# A two-helix minibinder against a bacterial DUF4352 protein

The target is a bacterial protein containing a DUF4352 domain, and the binder is a 67-residue minibinder.

Target: MKKALLHATLVLLTGLCSFHSGLYAADDDKQVYTDKEVYLRFIQLTPRQIGSFYEGREFKKAAVDKLMAACYVTVIIKNKSEDFLWVDINQWEFLQKGKKIKQLDNAYWKKQWDEIKLKQAHRSTFGWTLMPAERNLYPQEDVGGRIPIPMQTEPFSVVLNFPTGENKQGKMKSVKIDNVICKQDENN

Starting binder: DEKEAKKKDLEAQLKALQAELAKVQAERKAAKKSGNVSEDQEEALAFDEFIIFQRIQEVRRKLAELQ

The two are predicted to dock like this:
Amino acid sequence: MKKALLHATLVLLTGLCSFHSGLYAADDDKQVYTDKEVYLRFIQLTPRQIGSFYEGREFKKAAVDKLMAACYVTVIIKNKSEDFLWVDINQWEFLQKGKKIKQLDNAYWKKQWDEIKLKQAHRSTFGWTLMPAERNLYPQEDVGGRIPIPMQTEPFSVVLNFPTGENKQGKMKSVKIDNVICKQDENN
Amino acid sequence: DEKEAKKKDLEAQLKALQAELAKVQAERKAAKKSGNVSEDQEEALAFDEFIIFQRIQEVRRKLAELQ
Repeated sequence: MKKALLHATLVLLTGLCSFHSGLYAADDDKQVYTDKEVYLRFIQLTPRQIGSFYEGREFKKAAVDKLMAACYVTVIIKNKSEDFLWVDINQWEFLQKGKKIKQLDNAYWKKQWDEIKLKQAHRSTFGWTLMPAERNLYPQEDVGGRIPIPMQTEPFSVVLNFPTGENKQGKMKSVKIDNVICKQDENN
Repeated sequence: DEKEAKKKDLEAQLKALQAELAKVQAERKAAKKSGNVSEDQEEALAFDEFIIFQRIQEVRRKLAELQ
């Protein structure tokens, strides 16, 4: 019954223009930010949705349990500018009450997969679902993927820092998105 | 050589990603037929298809750069 709010949410995240009634409340699990240079869309999946995806690819319970224990910030980024926009997720910050939340990096996942001897085919499947660590977006190009972080019970902020221009010599483009959550399954 | 080995690796990646795309497309078709999938789950599957398509395009671009 919340489907009509998706379109209103998309419009409201351009709120600096004061174009429509204010931003949708912090409980919205889908956030859109857009300006003249960048479009960002966050789509967060519940633990059950994550588990179902990998179960459908024959990941066993031990692997699925590890996957469902993390929170996935899923993002689509489009470069609306006429310049290069560099995605480098290692320059992004995940902040909660002034403290950094560390991304679950490749070393973390390698350890998890080594512990259960996850086969290479499944490691490759997991790998392509992740946001690429670095990507140069030409004008009008886009990219998407999952960014795993430890599960959070409270809202957090994401500071997305984008180097711009040839060889990253342009101005840094920075966007802060507040009130991001780790979406939870409903108790029904 | 190095170029040929990289080309073969990228071609294997492309084949695997194309199989994943077919799998997600089949999952979406089955979900639509069953009628038992929430709108949130349908959006998650659509997003998965978008991601796979992006990965395919990235590999194709890399292959084109080798030639």

The site combines a strand face, including the target's Ile43, Thr74, Ile76, Gly144 and Gly145, with helices bearing Phe53, Arg57 and Trp128. Binder helix 1 lies by the target's Arg57 and Trp128, while helix 2 crosses the strands. Each effect comes from comparing modelled complexes, so all structures and outcomes are computed rather than measured. Mutations always refer to the binder, and each mutant is built on and compared with the best design so far.

## The strand face and the Trp128 region

E20R/F47N is predicted to weaken binding sharply, and no reliable pose emerges. Binder Glu20 had paired with target Arg57, and binder Phe47 had rested on target Ile43, Thr74 and Ile76. Charge repulsion and lost nonpolar packing are both plausible causes.

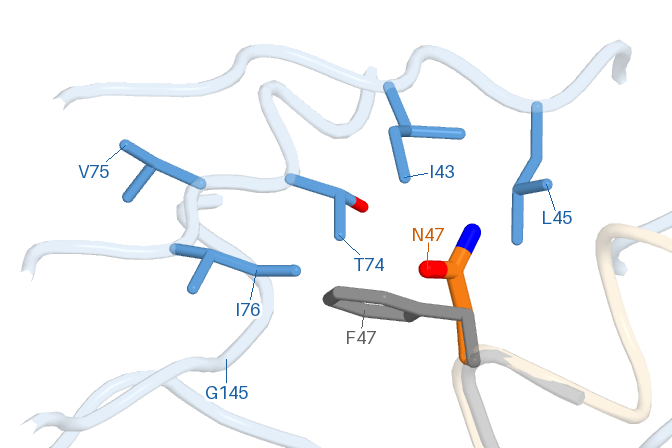
F47N overlaid on the earlier pose near target Ile43, Thr74 and Ile76, with the old side chain gray, the new one orange and target residues blue. Here and below, any dashes link polar atoms that lie close in one sampled model; the description keeps to bonds found in a majority of the models.

E20R/R55N is also expected to reduce affinity greatly, leaving the placement uncertain. Besides repeating the charge reversal, it removes binder Arg55, which hydrogen-bonds to the backbone of target Trp128, Leu130 and Gly144. Asparagine is probably too short to span them.

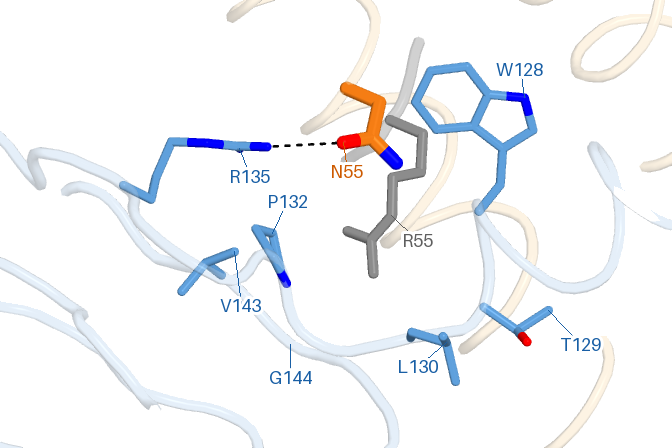
R55N beside target Trp128, Leu130 and Gly144.

E39D/I51T leaves predicted affinity about the same. Binder position 39 makes no lasting contact either way. Binder Thr51 still touches target Trp128 but loses Gly144 and Gly145, suggesting that a smaller branched residue suffices.

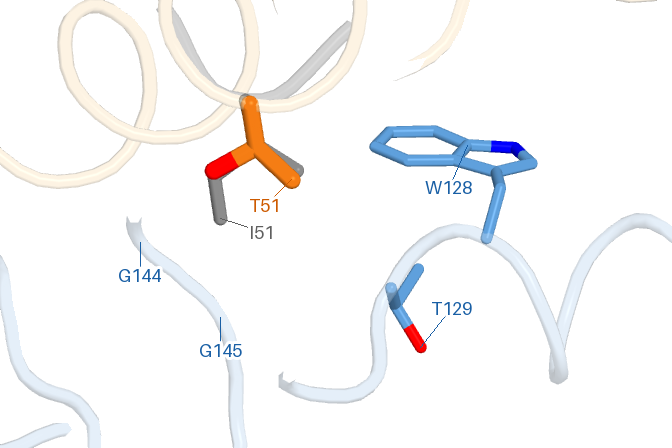
I51T near target Trp128, Gly144 and Gly145.

D40K/F47W is predicted to weaken binding severely, with no dependable pose. Lysine replaces binder Asp40, the salt-bridge partner of target Lys183, while a larger ring replaces Phe47 on the strands. The pair does not show which is responsible.

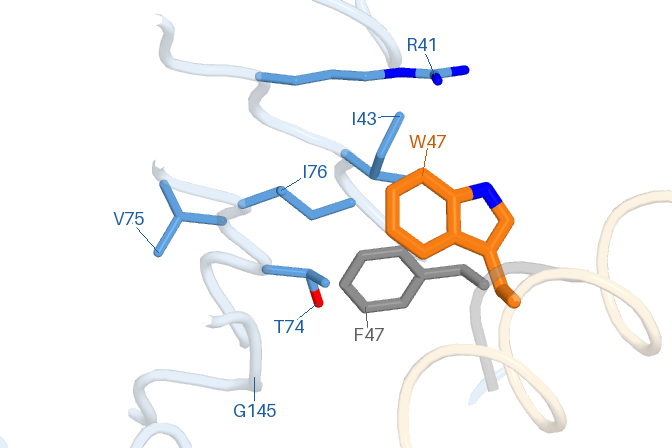
F47W by target Ile43, Thr74 and Ile76.

With E20A/R55K, affinity is expected to fall. The pose shifts, and both new side chains touch only target Trp128. The salt bridge to target Arg57, the hydrogen bond to Thr125 and the backbone hydrogen bonds all disappear, so positive charge alone seems not to reproduce binder Arg55's role.

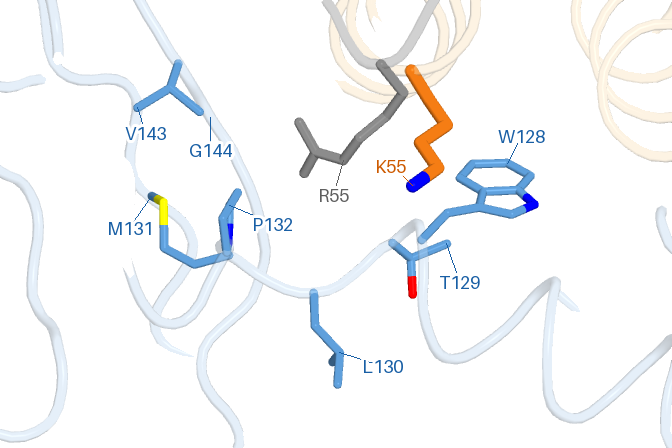
R55K near target Trp128, Leu130 and Pro132.

E20L/E58D is expected to enhance affinity greatly and becomes the best design so far. Binder Leu20 packs against target Arg57 in place of the salt bridge, and binder Asp58 retains the pairing with target Arg135. Target Trp128 gains the binder's Gln13 and Ala16 as neighbours and loses Ile51 and Ile52. Leucine may suit the nonpolar stem of Arg57 and let helix 1 settle differently, though neither mutation is tested alone.

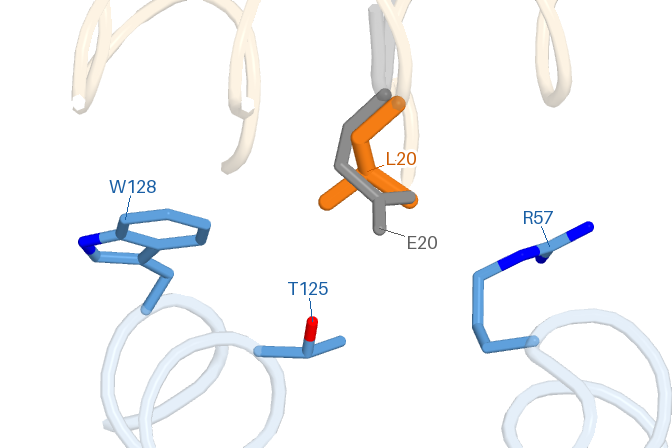
E20L among target Arg57, Thr125 and Trp128.

## Around Arg146 and the Leu130 loop

K23Y/D48F is predicted to weaken binding. Binder Lys23 only grazed target Arg57, whereas tyrosine hydrogen-bonds to the backbone of target Gly56. Binder Phe48 packs against target Phe53, Arg57 and Thr129 but gives up the salt bridge to Arg146, which may be worth more than the added packing.

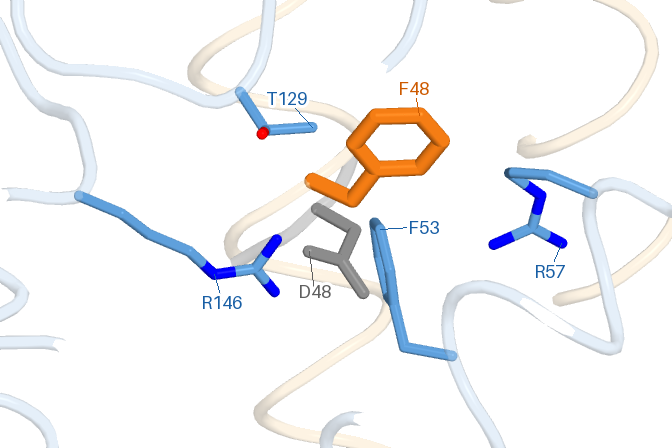
D48F among target Phe53, Arg57, Thr129 and Arg146.

For D48P/R55W, a steep drop in affinity is predicted, and the pose is unresolved. Proline removes the same salt bridge and tends to disrupt helices, while tryptophan cannot copy binder Arg55's hydrogen-bond network.

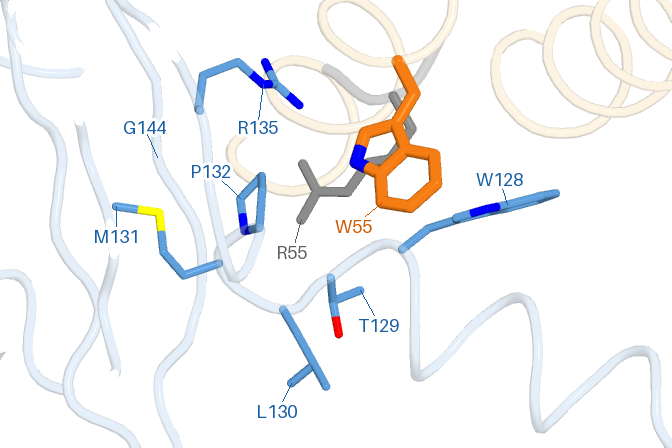
R55W near target Trp128, Leu130 and Pro132.

L17I/R55Y has little predicted effect on binding and is not carried forward. Binder Ile17 contacts target Trp128 as leucine did. Binder Tyr55 keeps the packing on target Trp128 and Pro132 and one backbone hydrogen bond, to Leu130. Binder Gln54 loses its bond to target Asp142, but new packing on target Phe53, Thr125 and Val143 may compensate.

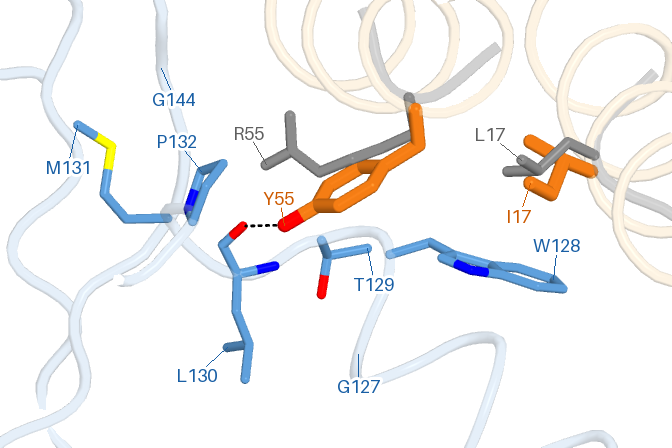
R55Y and L17I with target Trp128, Leu130 and Pro132.

F47K/R55Q is expected to reduce affinity drastically and yields no trustworthy pose. It brings a charge to the largely nonpolar patch beneath binder Phe47 and shortens the side chain reaching for the target's Leu130 loop. Either could account for the result.

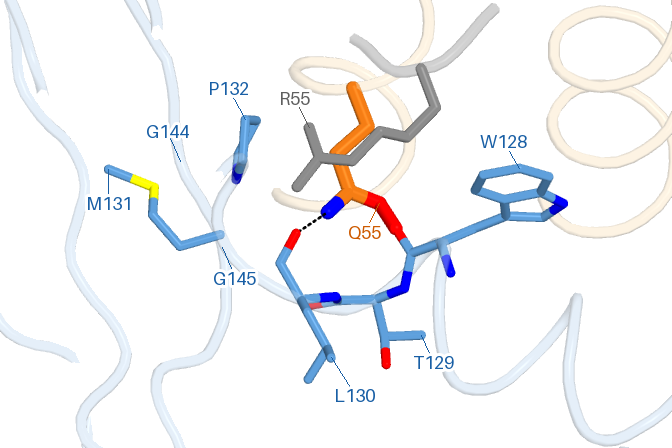
R55Q near target Trp128, Leu130 and Gly144.

## Across the strands toward Gln49

Q13A/I51Y is predicted to weaken binding substantially. Binder Ala13 still meets target Trp128. Binder Tyr51 keeps isoleucine's contacts with target Thr129 and Gly145, adds Gly144 and hydrogen-bonds to Arg146. Binder Asp40 also comes unfavourably near target Asp29. The ring may be too bulky, but the contacts do not explain so large a loss.

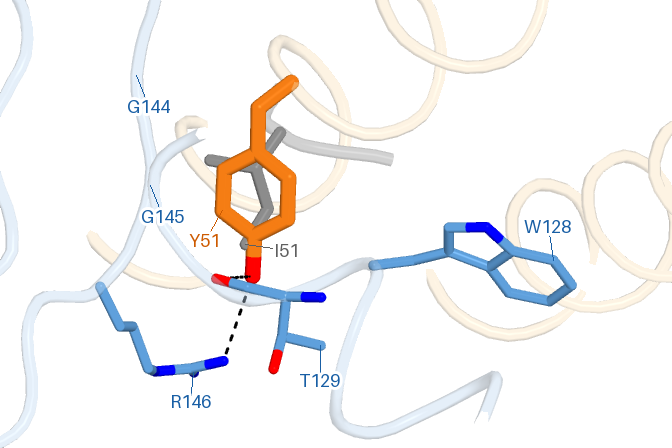
I51Y by target Thr129, Gly145 and Arg146.

D40S/F47W is expected to enhance affinity and is carried forward. Binder Ser40 trades the salt bridge with target Lys183 for hydrogen bonds to Gln49. Binder Trp47 keeps phenylalanine's contacts and extends to target Leu23, Leu45, Val75 and Gly144, plausibly filling the patch better. The predicted loss with D40K/F47W may therefore reflect the lysine, although that mutant also lacked E20L/E58D.

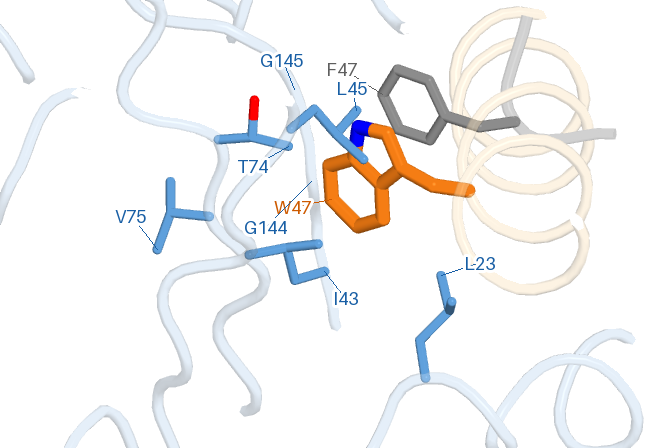
F47W against target Leu23, Ile43, Leu45 and Val75.

Binding is predicted to weaken greatly with F50R/I51L. Binder Arg50 forms a salt bridge with target Asp142 but abandons phenylalanine's packing on target His20, Leu23 and Ile76. Binder Leu51 lies on the two strand glycines, losing target Thr129 and Arg146, and binder Trp47 and Gln13 also shed contacts. One new charge pair apparently cannot offset these losses.

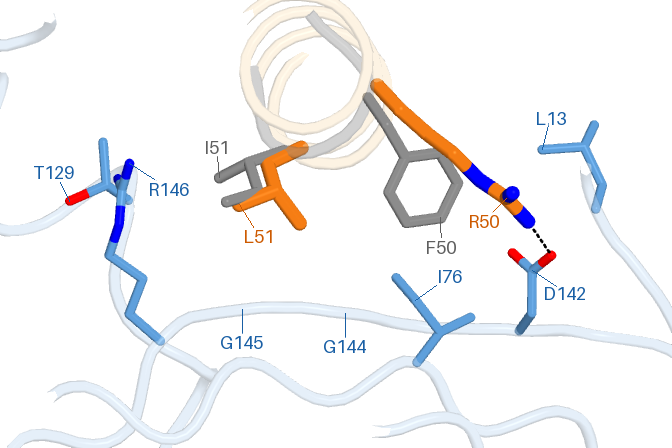
F50R and I51L near target Ile76, Asp142 and Gly145.

## The polar rim and the flanks of Trp128

K23Q/Q41D is predicted to strengthen binding and becomes the best design so far. Binder Lys23 had no stable partner, while glutamine hydrogen-bonds to target Arg57. Binder Gln41 only brushed target Gln49, while aspartate hydrogen-bonds to it and pairs with Arg48. Binder Leu20 also gains target Phe53. Both mutations make the binder less positive near target arginines, which may help.

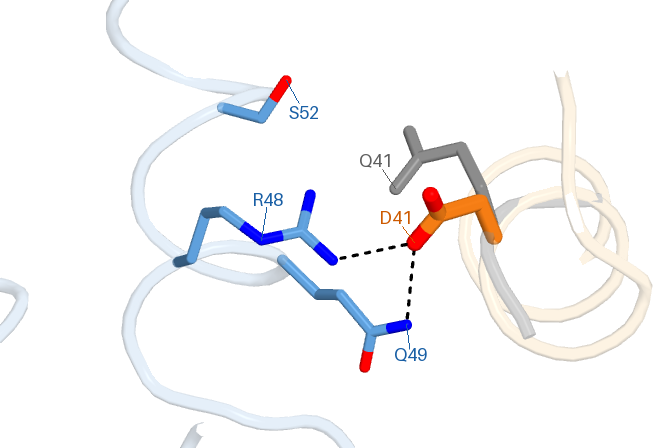
Q41D beside target Arg48, Gln49 and Ser52.

E43M/Q54K leaves expected affinity essentially unchanged and is not kept. Binder Met43 exchanges a salt bridge with target Arg41 for packing on Ile43. Binder Lys54 turns a hydrogen bond with target Asp142 into a salt bridge. Packing grows elsewhere, but binder Asp41 loses target Arg48, so the trades seem to cancel.

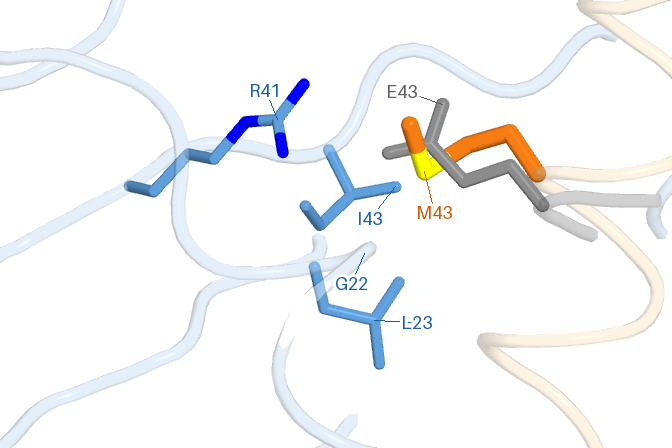
E43M near target Arg41 and Ile43.

Q13Y/R55W is expected to reduce affinity sharply, with no convincing pose. Binder Gln13 and Arg55 both hydrogen-bonded to and packed against target Trp128, and large rings at both positions may crowd it.

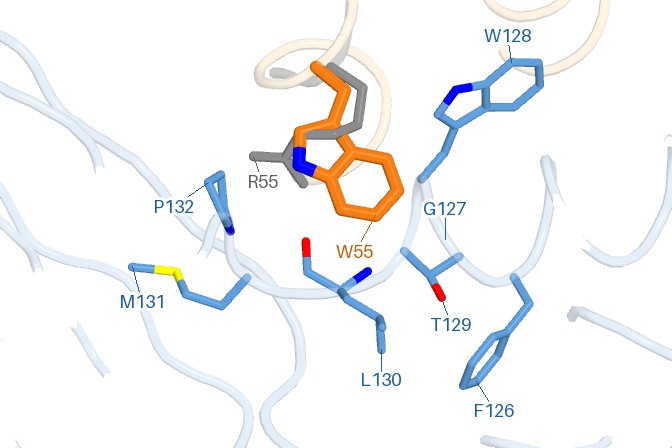
R55W overlaid on the earlier pose near target Trp128, Leu130 and Pro132.

## What the target wants

The best design overall carries E20L/K23Q/D40S/Q41D/F47W/E58D. It is predicted to bind far more strongly than the starting design, with a confidently modelled interface.

Final binder: DEKEAKKKDLEAQLKALQALLAQVQAERKAAKKSGNVSESDEEALAWDEFIIFQRIQDVRRKLAELQ

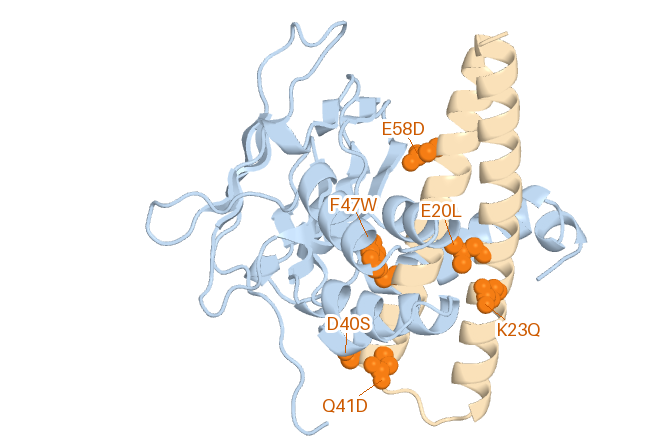
The whole final complex, with the target pale blue, the binder pale orange and side chains that differ from the start as orange spheres.

The predictions favor a nonpolar centre: tryptophan at binder position 47 over the strands, phenylalanine at 50 on target Leu23 and Ile76, and leucine at 20 against target Phe53 and Arg57. Isoleucine suits binder position 51, where threonine was tolerated in the starting design. Around target Trp128, they favor binder Gln13, an aliphatic residue at 17 and Arg55 for its backbone hydrogen bonds, with tyrosine the only tolerated replacement tried at 55.

At the rim, they favor acids at binder positions 27, 41, 48 and 58, facing target Arg57, Arg48, Arg146 and Arg135 respectively, and neutral polar residues at 23 and 40. Binder positions 43 and 54 appear more permissive.

Mutants with positive charge at binder positions 20, 40, 47 or 50, without the acid at 48, with tyrosine or leucine at 51, or with tryptophan at 55 are all predicted to bind more weakly. These changes are best avoided, though each was tested alongside a second mutation and its individual cost is an inference.